# Minibinder variants against a Sphingomonadales SufE family protein

Target, a SufE family protein from Sphingomonadales: MPLLFSDLADEWDAALDSDDRYRALIEFGRRLPPMDPALKTSATKVPGCSADVWVYPLEDNGLLRFQADSNADITRGVVAAIVSLVDGQTPAAILSTPIEAQLEALGLKRHLSANRTQGVPNMIARVREAAQRLAA

Starting binder: MSPEEKVEKLLELVETGSKKEVVQFLEKYAFISGNEELMNSLDQMADDYNGGKYSKDELKKELEKLKKKFQ

Computed backbone of the complex, before any changes:
């Protein structure tokens, strides 16, 4: 079942307060398919995150699929948001996706600590690097 | 709920709640805090406790320090 960024954005825009936004993000992260524990390795781990975050890209007939997880609920929600913007797309579509602008439109960074904000560029870089490699 | 009341709730949870419950409240209170320093402190505590870097006693000690800032 596809994880749609618009579902998060709709819940976020309907939120009455920060408690509602927190709930929306946590529930969105819970929708990530379970990541195979064997894929949670040093190679798939995203650097610069104080929580553990894993992102695994897999090529499938010219499209990229992503498995992701985190041991922190907020961070799982954040990586789910990023994956929802790029999963199941061509390298060209991923590289043209304005991931940063979409996250900024939510105002997500206002709710993220310095440590979590610091890790977001590295999560984005992971998915873009996979697209760049496949496009090459 | 005031910042003081949130810290008191967290101190209660450290004694009675599961690790998962404590981490969830730390993350939630950080997210909704509206204060950058408080948000950073609570999120760091959540990551350290979840990751096994803090014992229960160490977390309680850090929360007591935080509580004093609101006195």

All structures here are models, and every effect on binding is a computed estimate that has not been tested by experiment.

## The helix 3 face and its helix 2 neighbors

The first variant, Asn40Leu/Asp43Ala/Gln44Ala, was a poorer predicted binder than the starting design, which remained the baseline. On binder helix 3, Asn40 had hydrogen-bonded to the backbone of target Ala114, and Gln44 to target Asn115. Binder Asp43 had made a hydrogen bond to target Ser113 and a salt bridge to target Arg116. Nonpolar side chains cannot supply these bonds, which may explain why the variant could not be placed reliably.

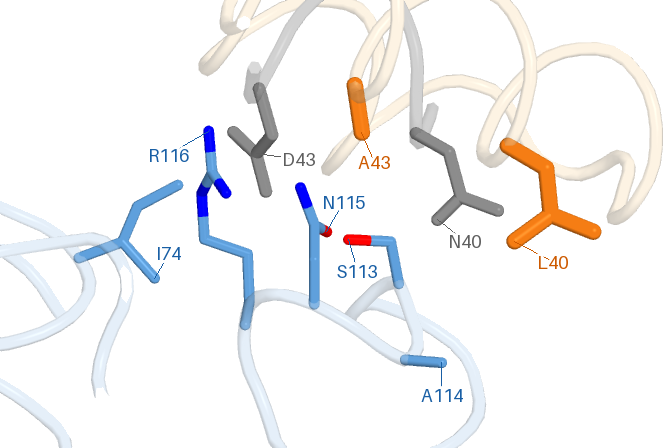
Asp43Ala and Asn40Leu near target Ser113, Ala114 and Arg116, with old side chains in gray, new ones in orange and target residues in blue. Throughout, dashed lines are the polar contacts of just the one model drawn; the discussion ignores those that don't recur across predictions.

Met39Leu left predicted binding essentially unchanged and was not kept. Leucine lay against target His111, Leu112 and Ser113 just as methionine had, although binder Asp47 lost its packing with target Ser50. Either hydrophobic side chain appeared to suit this helix 3 position.

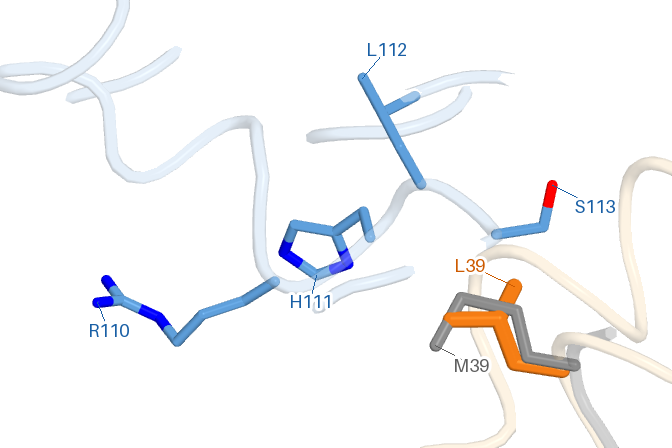
Met39Leu beside target His111, Leu112 and Ser113.

Phe31Val/Ile32Val/Asp43Gln was computed to be strongly unfavorable, and its placement was uncertain. On binder helix 2, Phe31 had nestled among target Trp12, Arg21, Tyr22, Ile74 and His111, while Ile32 rested on target Ser18 and Asp19. The valines offered less surface, and glutamine lacked the charge that paired binder Asp43 with target Arg116. Any of these losses could have contributed.

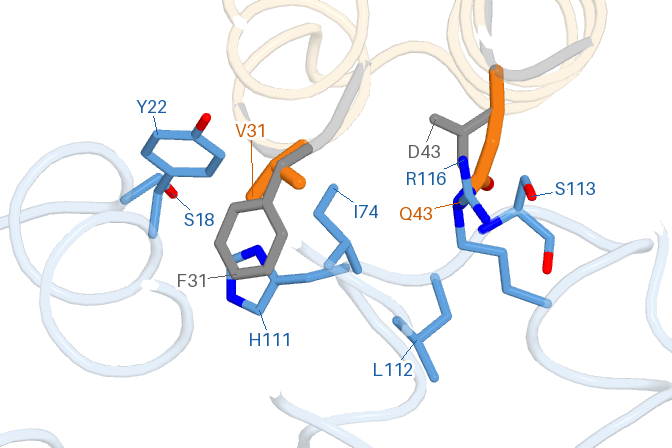
Phe31Val and Asp43Gln overlaid on the baseline pose, near target Tyr22, His111 and Arg116.

With Glu27Pro/Lys28Arg/Phe31Val, predicted binding was greatly reduced and no dependable binding mode emerged. Binder Glu27 had formed a salt bridge with target Arg116, and binder Lys28 another with target Asp19. Arginine preserved the positive charge, but proline removed the acid and probably distorted helix 2, while valine again replaced the aromatic ring.

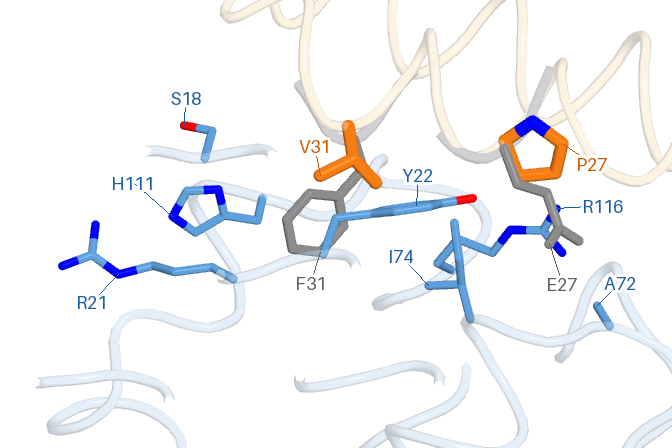
Phe31Val and Glu27Pro near target Tyr22, Ile74, His111 and Arg116.

Asn50Arg improved predicted binding and became the baseline. Like asparagine, this helix 3 arginine hydrogen-bonded to the backbone of target Asn71, but its longer side chain also lay along target Asn71 and Ala72. The added contact apparently outweighed both the nearby positive charge of target Arg116 and the loss of packing between binder Asp47 and target Ser50.

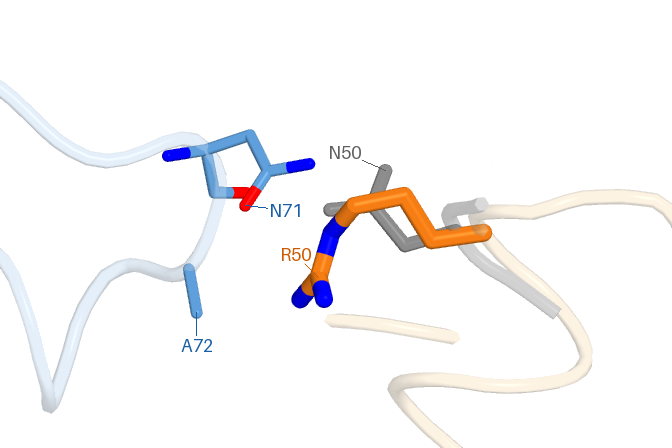
Asn50Arg beside target Asn71 and Ala72.

Glu27Arg/Phe31Leu/Ile32Asn was a much poorer predicted binder, with no trustworthy pose. Arginine put a positive charge where binder Glu27 had paired with target Arg116. Leucine reduced the bulk at binder position 31, and asparagine replaced the isoleucine resting on target Ser18, so charge and packing were altered together.

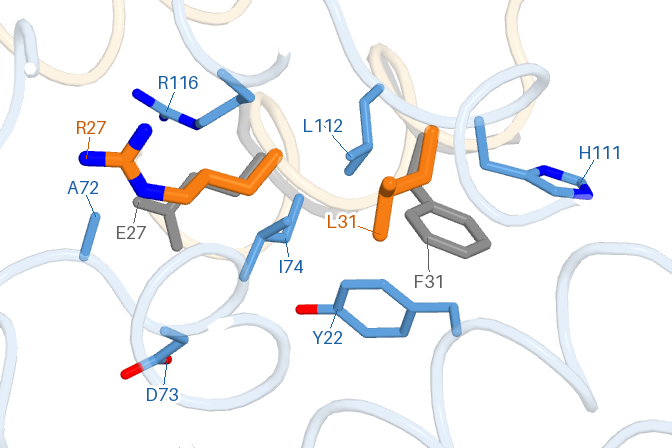
Phe31Leu and Glu27Arg overlaid on the baseline pose, near target Tyr22, Ile74 and Arg116.

## Around the target's His111 to Arg116 segment

Gly17Lys/Glu36Lys/Asn40Asp was computed to be favorable, and all three changes were carried forward. Binder position 17, in a loop, made no lasting target contact with either residue. On helix 3, Lys36 grazed target Leu112, Ser113 and Ala114, where glutamate had made no consistent contact. Binder Asp40 kept the hydrogen bond to the backbone of target Ala114, while packing lapsed between position 40 and target Ser113, and between binder Glu27 and target Ile74. These small shifts did not clearly explain the gain.

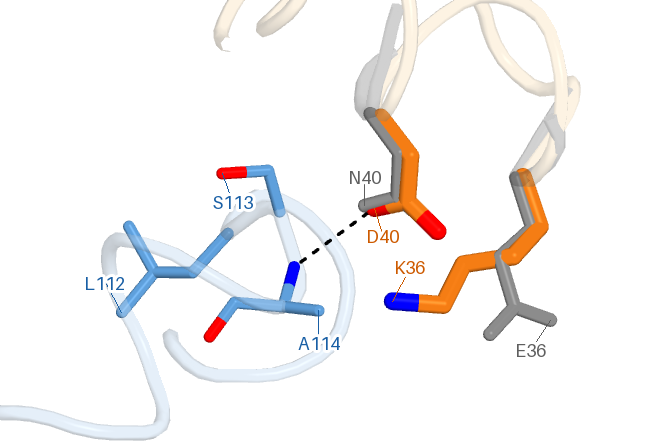
Asn40Asp and Glu36Lys beside target Leu112, Ser113 and Ala114.

Predicted binding was reduced by Glu27Asp/Asp47Asn. The shorter acid at binder position 27 still paired with target Arg116, touched target Ile74 and no longer sat close to the like charge of target Asp73. On helix 3, Asn47 retained the hydrogen bond to target Ser50 but lost the salt bridge to target Arg116. That loss was a plausible cause, though it was not tested alone.

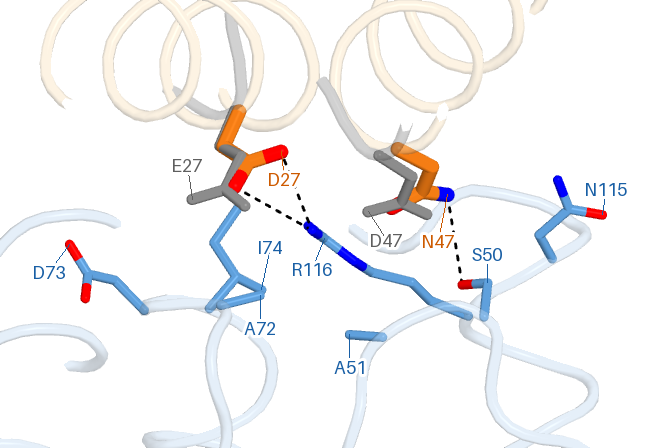
Glu27Asp and Asp47Asn near target Ser50, Asp73, Ile74 and Arg116.

Glu27Asp/Phe31Met was also computed to be unfavorable. Binder Asp27 again kept its salt bridge. Methionine reached much of the target surface that phenylalanine had covered, including Trp12, Tyr22 and Ile74, but exchanged His111 for Leu112. A flexible chain may have filled this site less well than a flat ring, although the shortened acid, shared with the previous variant, could also have been responsible.

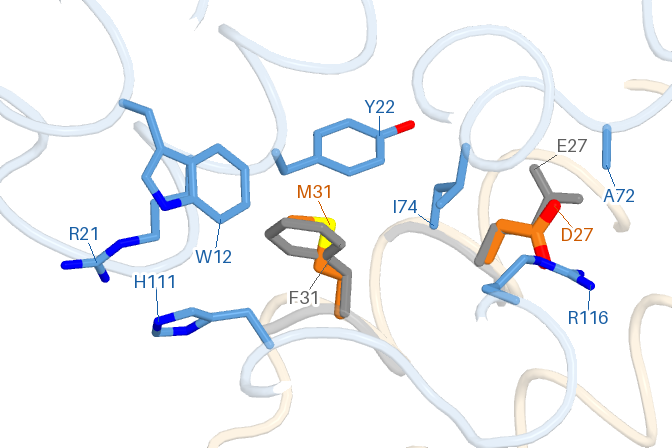
Phe31Met and Glu27Asp near target Trp12, Tyr22, Ile74 and Arg116.

Lys28Met/Phe31Asn/Asp47Ser sharply reduced predicted binding and left the binder's position unresolved. Methionine could not reproduce the salt bridge from binder Lys28 to target Asp19, nor serine the one from binder Asp47 to target Arg116. Asparagine also brought a small polar group to the largely hydrophobic site of binder Phe31.

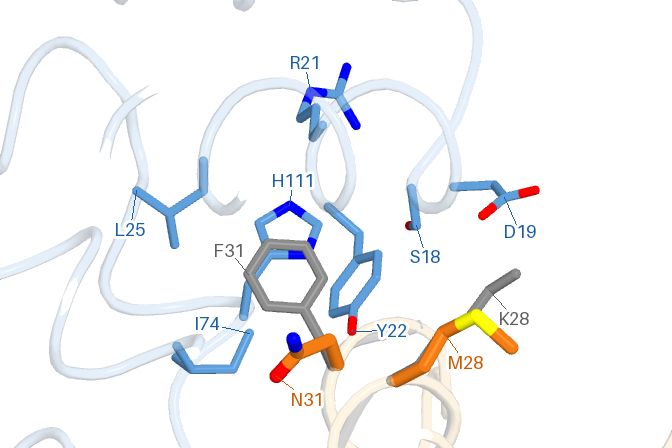
Phe31Asn and Lys28Met overlaid on the baseline pose, near target Asp19, Tyr22 and Ile74.

Glu27Lys/Met39Lys/Asp43Lys gave a far poorer predicted binder that could not be modeled reliably on the target. Binder Glu27 and Asp43 had both paired with target Arg116, so lysines there probably turned attraction into repulsion. The remaining lysine added charge where binder Met39 had covered target His111, Leu112 and Ser113.

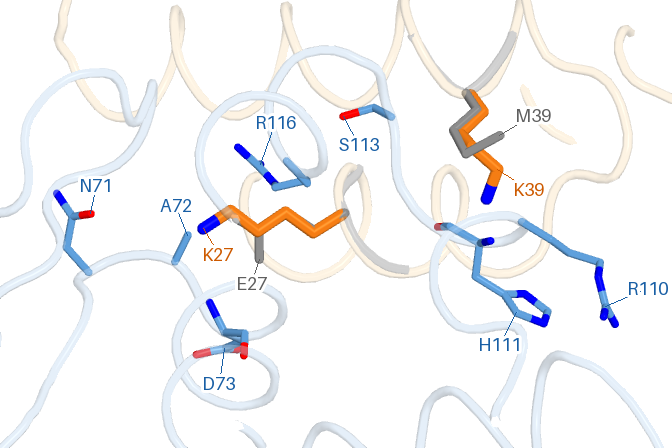
Glu27Lys and Met39Lys overlaid on the baseline pose, near target Asp73, His111, Ser113 and Arg116.

## The Asp19 and Tyr22 patch and the binder's periphery

Lys6Ile/Lys28Tyr/Lys56Ile was a better predicted binder and took over as the baseline. Binder Lys28 had paired with target Asp19 and leaned on target Tyr22, but lay near the like charge of target Arg23. Tyrosine hydrogen-bonded to Asp19 and packed against both it and Tyr22 without that repulsion, while binder Phe31 lost touch with target Leu25. Binder positions 6 and 56, on helices 1 and 4, made no persistent target contact before or after. Tyrosine offered the most direct explanation, but the isoleucines may have contributed indirectly.

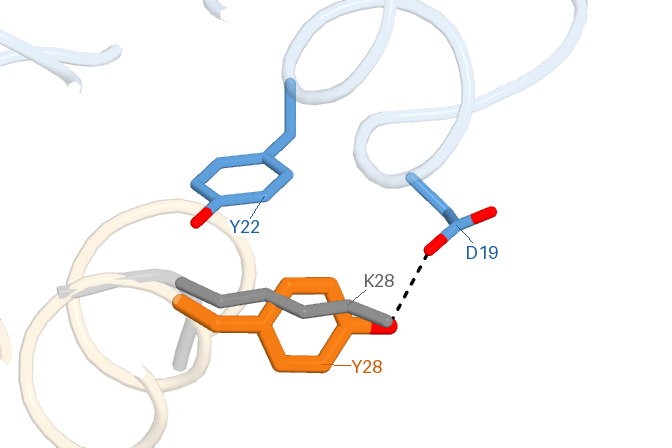
Lys28Tyr beside target Asp19 and Tyr22.

Met45Leu/Gly51Ala improved predicted binding further, and both changes were kept. Neither helix 3 position engaged the target with its old or new residue, though binder Phe31 gained contact with target Leu112. Alanine favors a helix more than glycine does, so a steadier helix 3 was one possible reason, which the contacts alone could not establish.

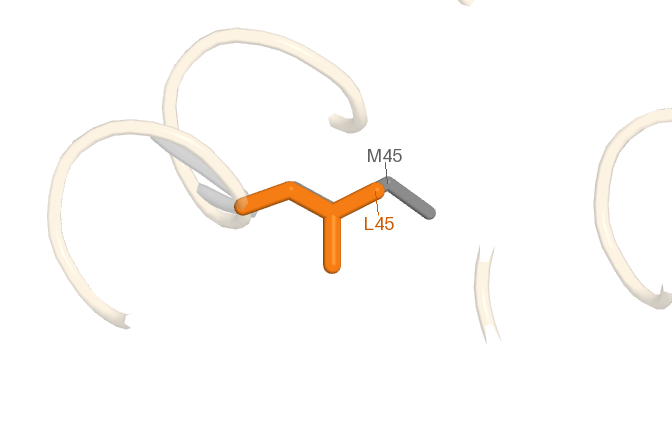
Met45Leu, with no target residue close enough to be drawn.

Glu27Tyr/Lys36Asp/Asp47Glu was computed to be highly unfavorable. Binder Tyr27 only brushed target Ile74 and Arg116, with no salt bridge. Binder Lys36 had hydrogen-bonded to the backbone of target Leu112 in this baseline, and aspartate lost that link. Binder Glu47 still paired with target Arg116 but gave up the hydrogen bonds to target Ser50 and Asn115.

The disturbance spread to binder Arg50, which lost its bond to target Asn71, and binder Asp43, which lost packing with target Arg116. Binder Phe31 traded contact with target Leu112 for a backbone hydrogen bond to target His111.

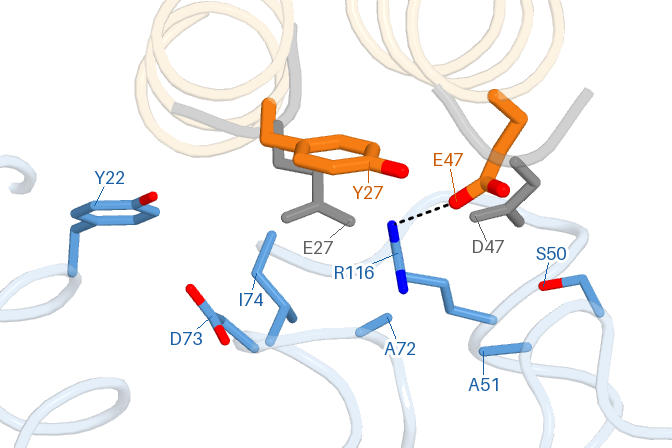
Asp47Glu and Glu27Tyr near target Ser50, Ile74 and Arg116.

Predicted binding was about the same with Ser41Ala/Lys61Glu, so the baseline stood. These binder positions, on helices 3 and 4, made no sustained target contact in either form, consistent with the neutral result.

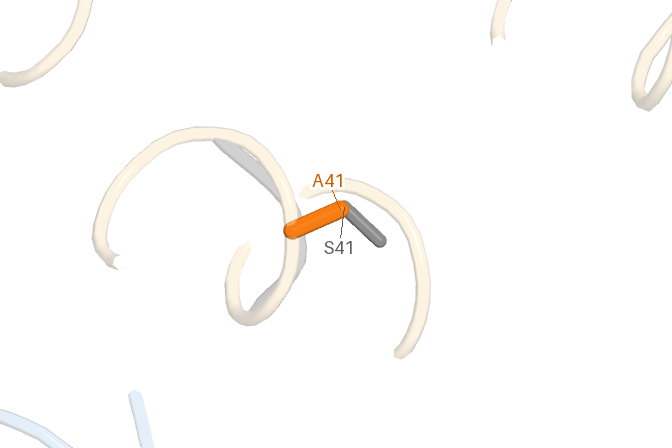
Ser41Ala, with no target residue within drawing range.

## The Arg116 neighborhood and the helix 2 face

Glu27Gln/Asp40Asn/Arg50Asp reduced predicted binding severely, leaving no credible pose. Glutamine kept roughly the shape of binder Glu27 without its charge for target Arg116, and aspartate lacked the reach of binder Arg50 along target Asn71 and Ala72. Asparagine at position 40 had bonded to target Ala114 in earlier baselines, making it the least likely cause.

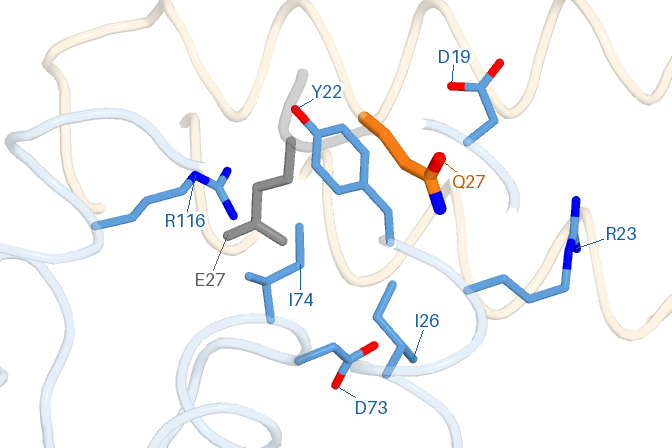
Glu27Gln near target Asp73, Ile74 and Arg116.

Phe31Gln on its own was computed to be strongly unfavorable. The binder's ring had contacted target Trp12, Ser18, Arg21, Tyr22, Ile74, His111 and Leu112. Glutamine kept only the packing with Tyr22 and made a hydrogen bond to the His111 backbone, while binder Ile32 picked up contact with target Asp19. This isolated change suggested that a polar bond could not replace broad hydrophobic burial here.

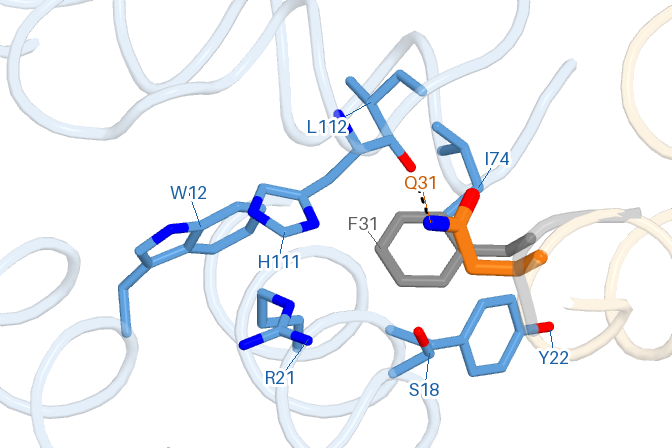
Phe31Gln among target Trp12, Arg21, Tyr22, Ile74 and His111.

Glu27Ile/Tyr28Phe/Asp43His was a much poorer predicted binder, and its pose was doubtful. The changes at binder positions 27 and 43 removed acids that had paired with target Arg116. Phenylalanine kept the ring at position 28 but lacked the hydroxyl for bonding to target Asp19, a loss that could not be weighed separately.

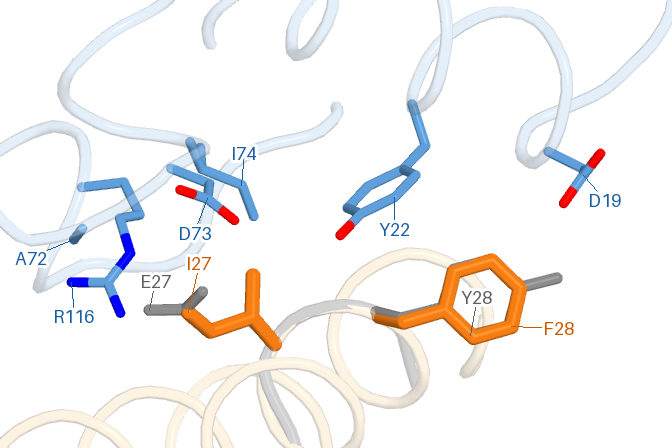
Glu27Ile and Tyr28Phe overlaid on the baseline pose, near target Asp19, Tyr22 and Arg116.

Tyr28Ser reduced predicted binding and was not adopted. Serine still touched target Tyr22 but lost both the hydrogen bond and the packing with target Asp19, despite a new contact there from binder Ile32. Its hydroxyl was presumably too close to the binder backbone to span the gap.

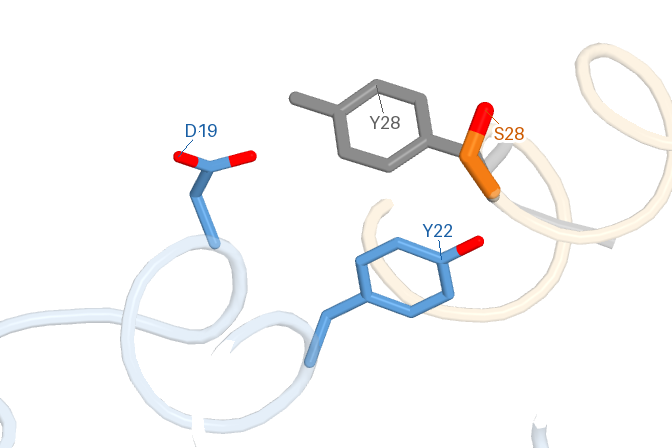
Tyr28Ser beside target Asp19 and Tyr22.

## The interface as a whole

The best design was the baseline reached with Met45Leu/Gly51Ala, which also carried Lys6Ile, Gly17Lys, Lys28Tyr, Glu36Lys, Asn40Asp, Asn50Arg and Lys56Ile. It was a far better predicted binder than the starting design, with a confidently modeled interface.

Final binder: MSPEEIVEKLLELVETKSKKEVVQFLEYYAFISGNKELMDSLDQLADDYRAGKYSIDELKKELEKLKKKFQ

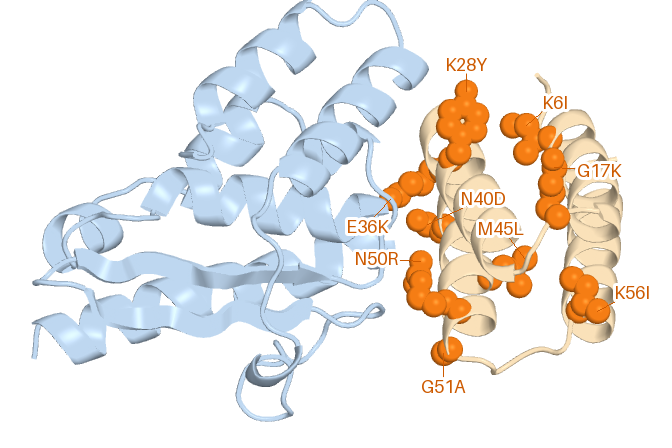
The final complex, with the target in pale blue, the binder in pale orange and side chains that differ from the start as orange spheres.

On binder helix 2, the predictions favor phenylalanine at position 31, set among target Trp12, Tyr22, Ile74 and His111. At position 28 they favor tyrosine, long enough to bond to target Asp19 while resting on target Tyr22. Binder Ile32 adds packing with target Ser18.

Around target Arg116, they favor the binder's acidic Glu27, Asp43 and Asp47. Every variant that altered one of these was a poorer predicted binder, although each carried other changes too. Elsewhere on helix 3, the models favor methionine or leucine at position 39, hydrogen-bonding side chains at 36, 40 and 44 facing target Leu112, Ala114 and Asn115, and arginine at 50 along target Asn71 and Ala72.

The predictions argue against a small or polar residue at binder position 31, a short one at 28, stripping the polar face of helix 3, and neutralizing or reversing the acids that surround target Arg116.